Researcher: A phenylalanine on a helix, beside an exposed strand edge, marks this site on a bacterial polymerase nucleotidyl transferase domain-containing protein.

The target is: MKKTADRASIRKTLKKELPYLRDRYGVKRVALYGSFAKGRQTKASDVDVLVQLEKPIGLDFVELASYLEKALGRRVDLTTADTLRRSLKNPRYKHIAADIRQTLSYV

The starting minibinder, 71 residues long, is: SKEEYVIFKYFDAAESGLLMEKDPKVFEKHKQGLYDFLLKRVKESGEPEKNKKFLDEQIKELSDKFKRLMQ

Modeller: Every structure and verdict here comes from prediction, with no affinity measured.

Researcher: The first step edits the binder from F to V at position 8 and A to N at position 13. The originals touch target Y93 and F61, respectively.

Modeller: The pair is predicted to be neutral, so the start remains the running best. Both contacts survive, and N13 adds hydrogen bonds to target T80 and T83 without evident gain.

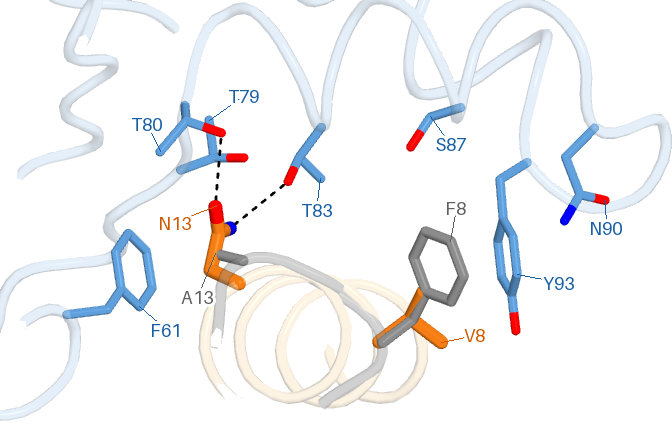
F to V at position 8 and A to N at position 13 near target Y93 and F61, with old side chains gray, new ones orange and target residues blue. Each close-up shows one of several predicted models, with close polar atoms joined by dashes; a bond that most other predictions lack is treated as absent in the text.

Researcher: What about K to Y at position 9 with R to T at position 41? K9 hydrogen-bonds to target Y33 and pairs with D77; R41 pairs with target E69.

Modeller: Computed binding goes down sharply. Y9 lies against the target and T41 bonds to target R75, but those three polar links disappear, probably explaining the drop.

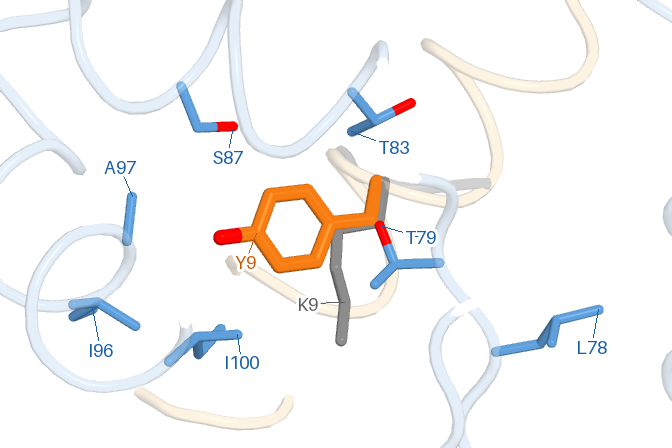
K to Y at position 9, near target T79, T83 and I100.

Researcher: And A to V at position 14 with S to A at position 16? The originals graze target G58 and P56.

Modeller: This outperforms the start in silico and becomes the running best. A16 has no lasting contact, while V14 rests against target G58 and F61, suggesting better hydrophobic coverage.

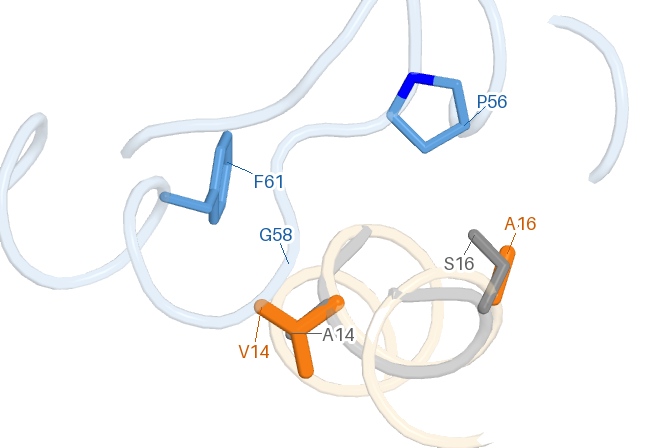
A to V at position 14 and S to A at position 16, near target P56, G58 and F61.

Researcher: Next, A to P at position 16 and H to K at position 30? Only H30, on helix 2, steadily touches the target, at L59.

Modeller: Computed binding holds level, and neither is kept. K30 still meets target L59, perhaps through its aliphatic stem.

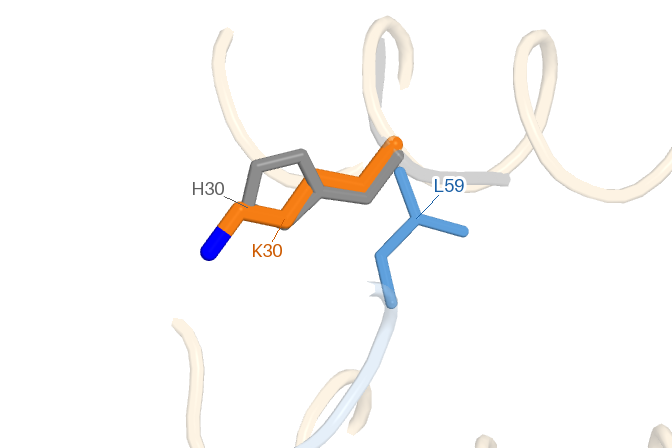
H to K at position 30, beside target L59.

Researcher: What of Y to D at position 5? Y5 bonds to target S87 and nestles against Y93, I96 and I100.

Modeller: It is predicted to be neutral and is not adopted. D5 only brushes that patch, but binder K2 and R41 replace K9 in pairing with target D77, which may compensate.

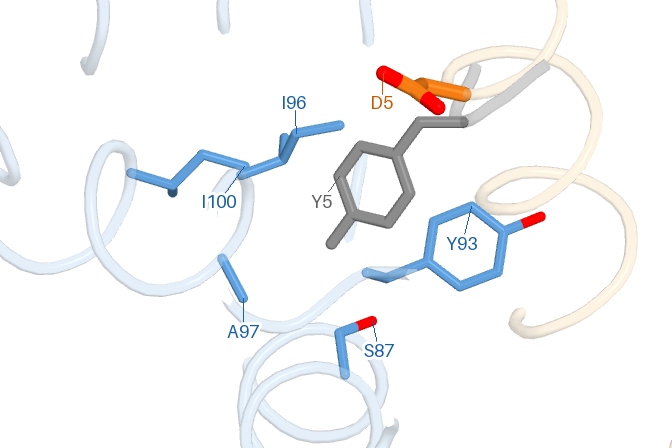
Y to D at position 5, near target S87, Y93 and I96.

Researcher: Then Y to F at position 5 with Y to W at position 10? Y10 touches target F61 and A65 and bonds to the L78 backbone.

Modeller: That is inferior to the running best by the score. Both rings still pack, but the hydrogen bonds go. Since position 5 tolerates aspartate, tryptophan's bulk is the likelier cause.

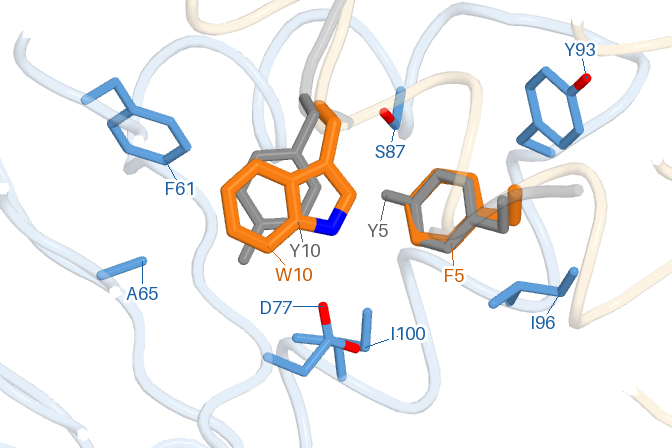
Y to F at position 5 and Y to W at position 10, near target Y93 and F61.

Researcher: How about K to R at position 9, the partner of target Y33 and D77?

Modeller: The two are comparable by the score, so lysine stays. R9 loses the salt bridge but keeps the bond to target Y33, suggesting that the bridge is dispensable.

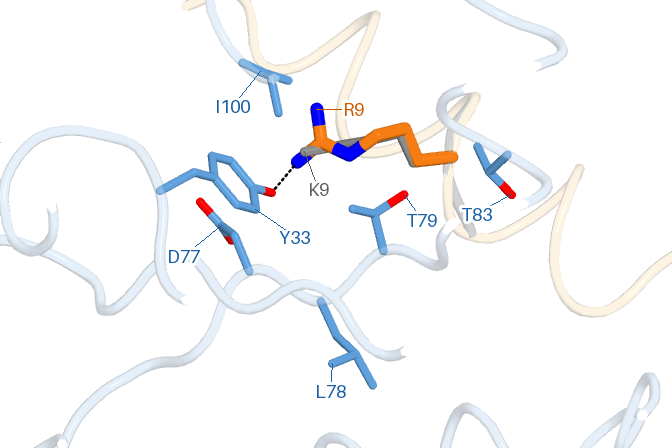
K to R at position 9, near target Y33 and D77.

Researcher: And L to A at position 18 with G to M at position 33? L18 touches target G58; G33 skims target L59.

Modeller: Computed binding hardly moves, and both are dropped. A18 meets target L59 and M33 grazes target V62, so this edge seems adaptable.

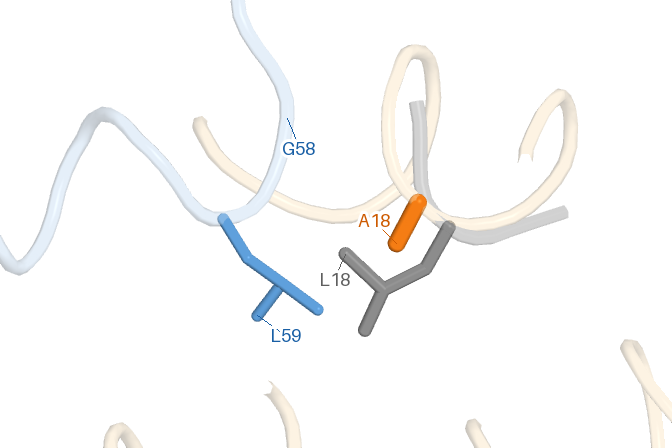
L to A at position 18, near target G58 and L59.

Researcher: What about E to A at position 15 and, on helix 3, F to Y at position 66? Neither original has a stable target contact.

Modeller: Together they are predicted to stabilize the complex, and both join the running best. Neither new residue engages the target. Binder Y10 gains a bond to the target's V76 backbone, so the effect may be indirect.

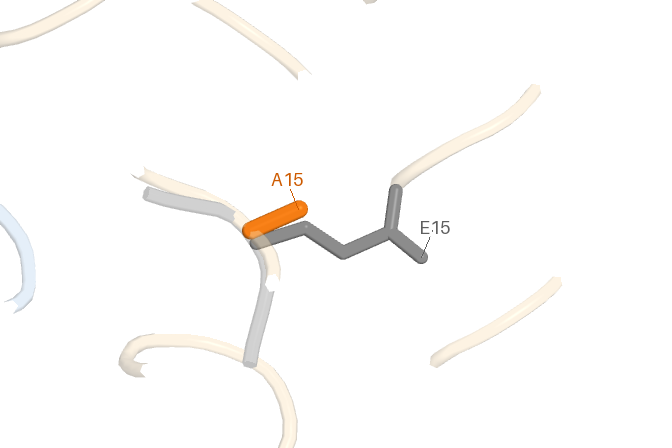
E to A at position 15, with no target residue close enough to draw.

Researcher: Now Y to S at position 5 with G to R at position 33? Y5 covers the patch around target Y93, and G33 skims target L59.

Modeller: The pair underperforms in silico. S5 scarcely reaches its patch, R33 leans on target L59, and binder residues 10, 16 and 18 lose contacts. Given the tolerated aspartate at 5, arginine may be shifting the fit.

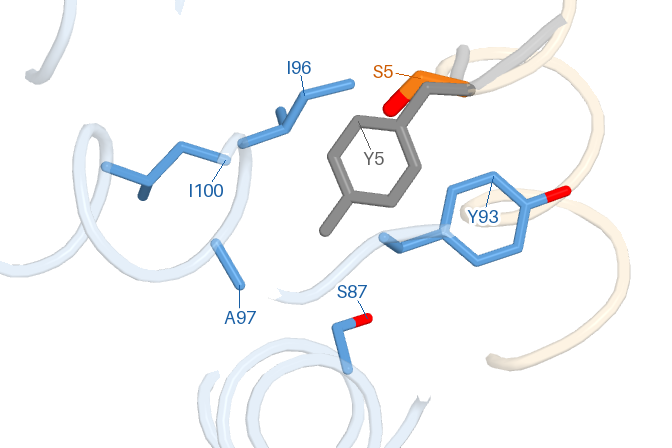
Y to S at position 5, near target Y93 and I96.

Researcher: Consider L to K at position 34 with R to N at position 41. L34 grazes target L59 and V62; R41 pairs with target E69 and lies against R75.

Modeller: They are predicted to be strongly deleterious, and the binder cannot be placed reliably. Losing R41 again is suggestive, though lysine at a hydrophobic position could also disturb the fold.

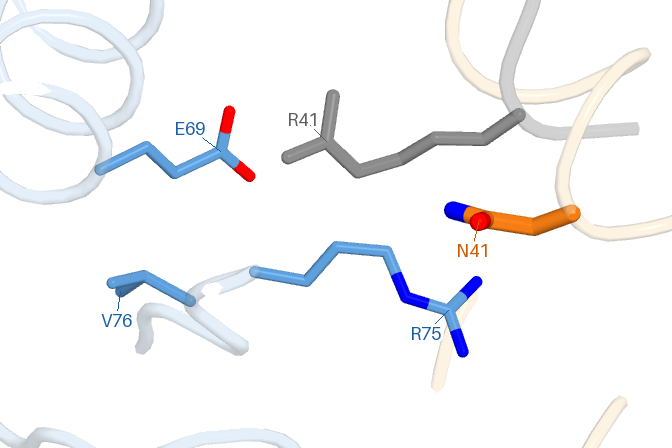
R to N at position 41, near target E69, R75 and V76.

Researcher: And K to I at position 9 with D to Y at position 12? K9 links to target Y33 and D77, and D12 to target T83 and R86.

Modeller: Computed binding goes down steeply. I9 reaches target F61 and Y12 bonds to target D82, but the old polar links vanish, along with binder Y10's bonds to the strand. Packing seems a poor substitute.

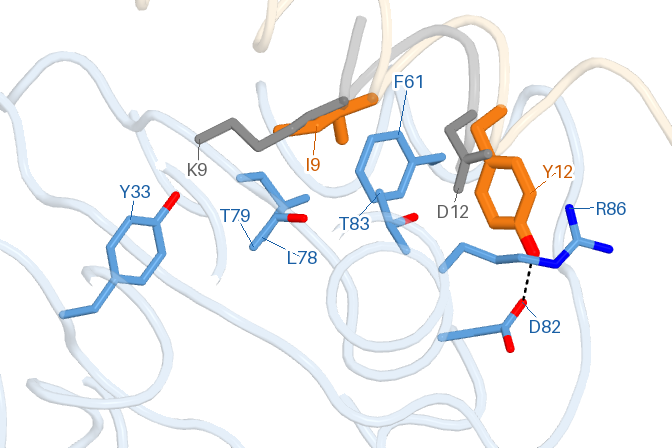
K to I at position 9 and D to Y at position 12, near target Y33, D82 and R86.

Researcher: What of A to Q at position 16 with G to T at position 17? A16 now touches target P56, while G17 brushes target P56 and G58.

Modeller: This step is predicted to be neutral and is set aside. T17 settles on target G58 while Q16 loses contact, possibly an even trade.

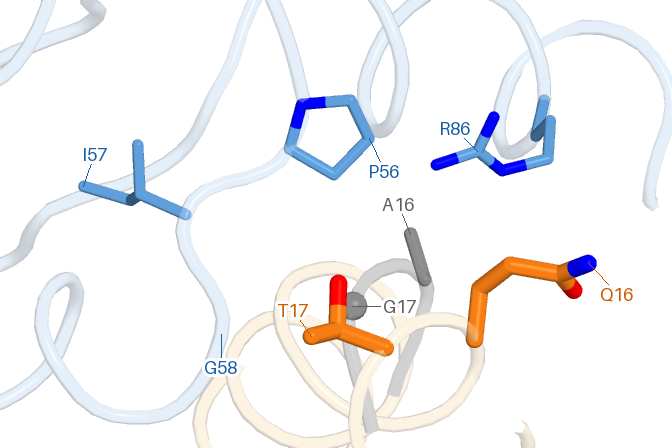
A to Q at position 16 and G to T at position 17, near target P56 and G58.

Researcher: Then F to V at position 11, which has no lasting target contact?

Modeller: Computed binding goes up, and V11 enters the running best. It also stays clear of the target, so contacts do not explain the gain.

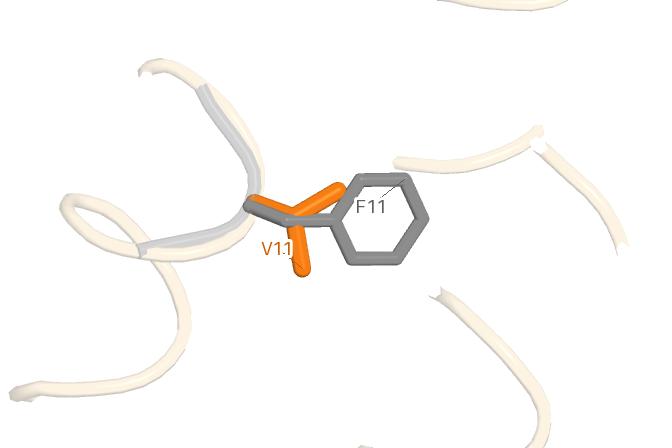
F to V at position 11, with no target residue near enough to show.

Researcher: How about A to I at position 13, against target F61?

Modeller: It is predicted to destabilize the complex. I13 adds contacts with target T79, T80 and T83, but binder K9 and Y10 lose some of theirs. A bulky hydrophobe probably crowds a spot where asparagine can fit by hydrogen bonding.

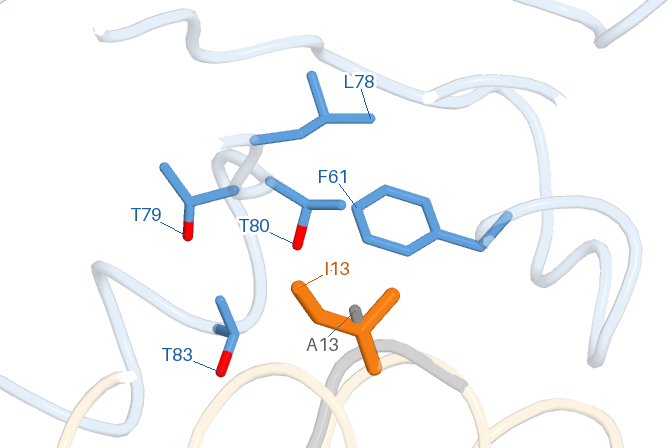
A to I at position 13, near target F61, T80 and T83.

Researcher: And V to K at position 6 with H to V at position 30? The originals touch target D77 and L59.

Modeller: The result is inferior by the score. Both contacts persist and K6 pairs with target D46, yet binder K9 and L18 each lose a contact. The cause is unclear.

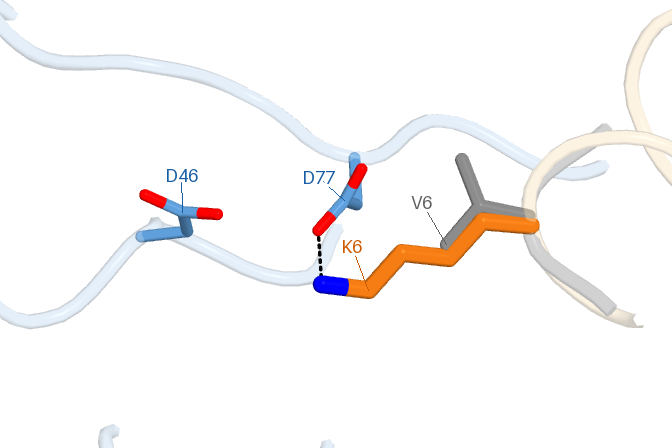
V to K at position 6, near target D46 and D77.

Researcher: Next, K to H at position 9 with V to Q at position 14? K9 holds target Y33 and D77; V14 covers target G58 and F61.

Modeller: This underperforms badly in silico. H9 retains only target T79, and Q14 bonds to the target backbone at L59 and F61. Histidine probably lacks the reach, though losing valine may contribute.

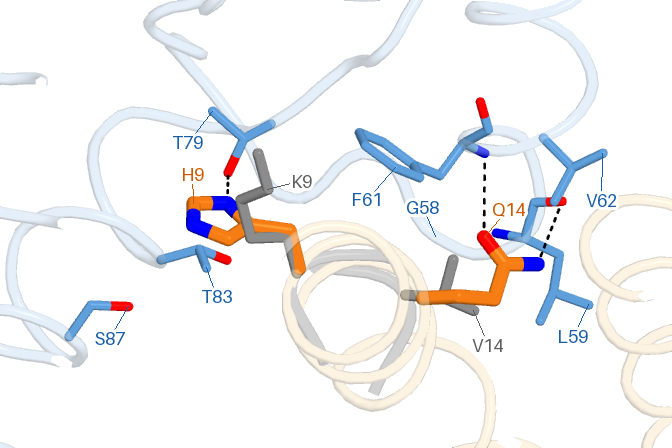
K to H at position 9 and V to Q at position 14, near target T79, L59 and F61.

Researcher: What about V to N at position 6 with Y to M at position 10? V6 touches target D77; Y10 meets target F61 and A65 and bonds to the strand at V76 and L78.

Modeller: Computed binding is about unchanged, and neither is carried forward. M10 keeps only target F61, but new links from binder N6 and R41 to target D77 may offset the loss.

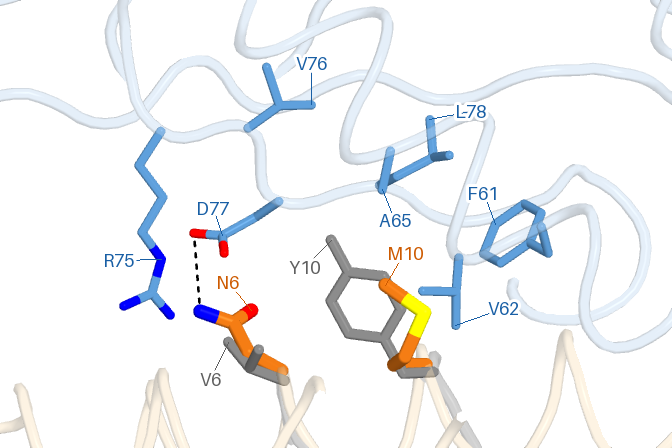
V to N at position 6 and Y to M at position 10, near target D77 and F61.

Researcher: And A to L at position 13 with H to W at position 30, which touch target F61 and L59?

Modeller: They are predicted to destabilize the complex greatly. Both contacts remain and L13 adds target T80, but binder K9 loses target Y33 and T83. Crowding at 13 would echo isoleucine, although tryptophan may share the blame.

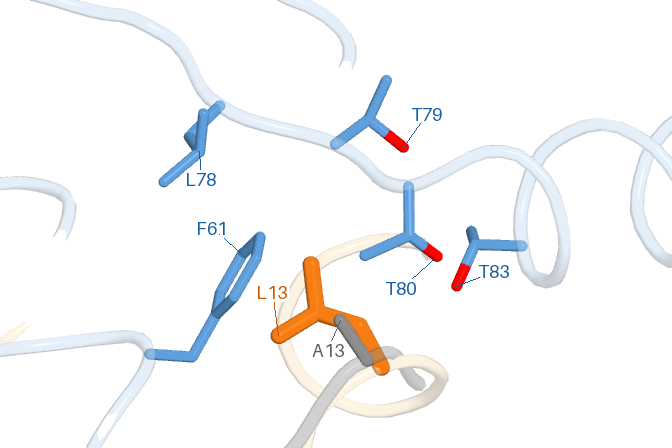
A to L at position 13, near target F61 and T80.

Researcher: Which design ranks highest overall?

Modeller: The one carrying V11, V14, A15, A16 and Y66. It is far superior to the start by the score, with a confidently predicted interface.

Its sequence is: SKEEYVIFKYVDAVAAGLLMEKDPKVFEKHKQGLYDFLLKRVKESGEPEKNKKFLDEQIKELSDKYKRLMQ

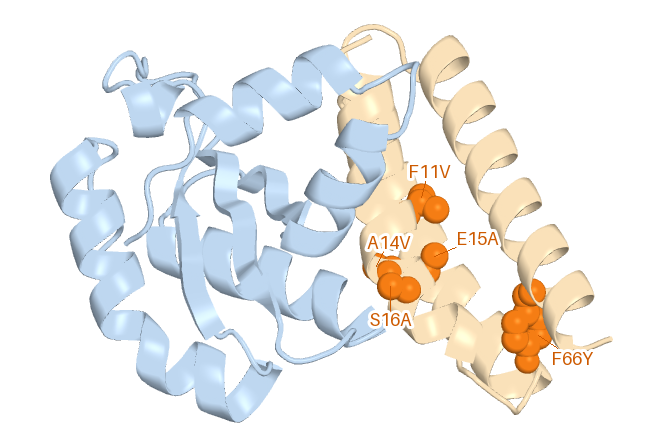
The whole final complex, with target pale blue, binder pale orange and side chains that differ from the start as orange spheres.

Researcher: What does this target want from a binder?

Modeller: On helix 1, the predictions favor a long, positive side chain at 9 that reaches target Y33, with alanine at 13 and valine at 14 against target F61. They also appear to favor aspartate at 12 facing target R86 and, on helix 2, arginine at 41 facing target E69, though the evidence for 12, 14 and 41 comes only from paired edits. Tyrosines at 5 and 10 make broad contacts but tolerate some replacements, and positions away from the interface can matter too. The predictions argue against bulky hydrophobes at 13, probably tryptophan at 10, and trading the charged residues at 9, 12 and 41 for uncharged ones.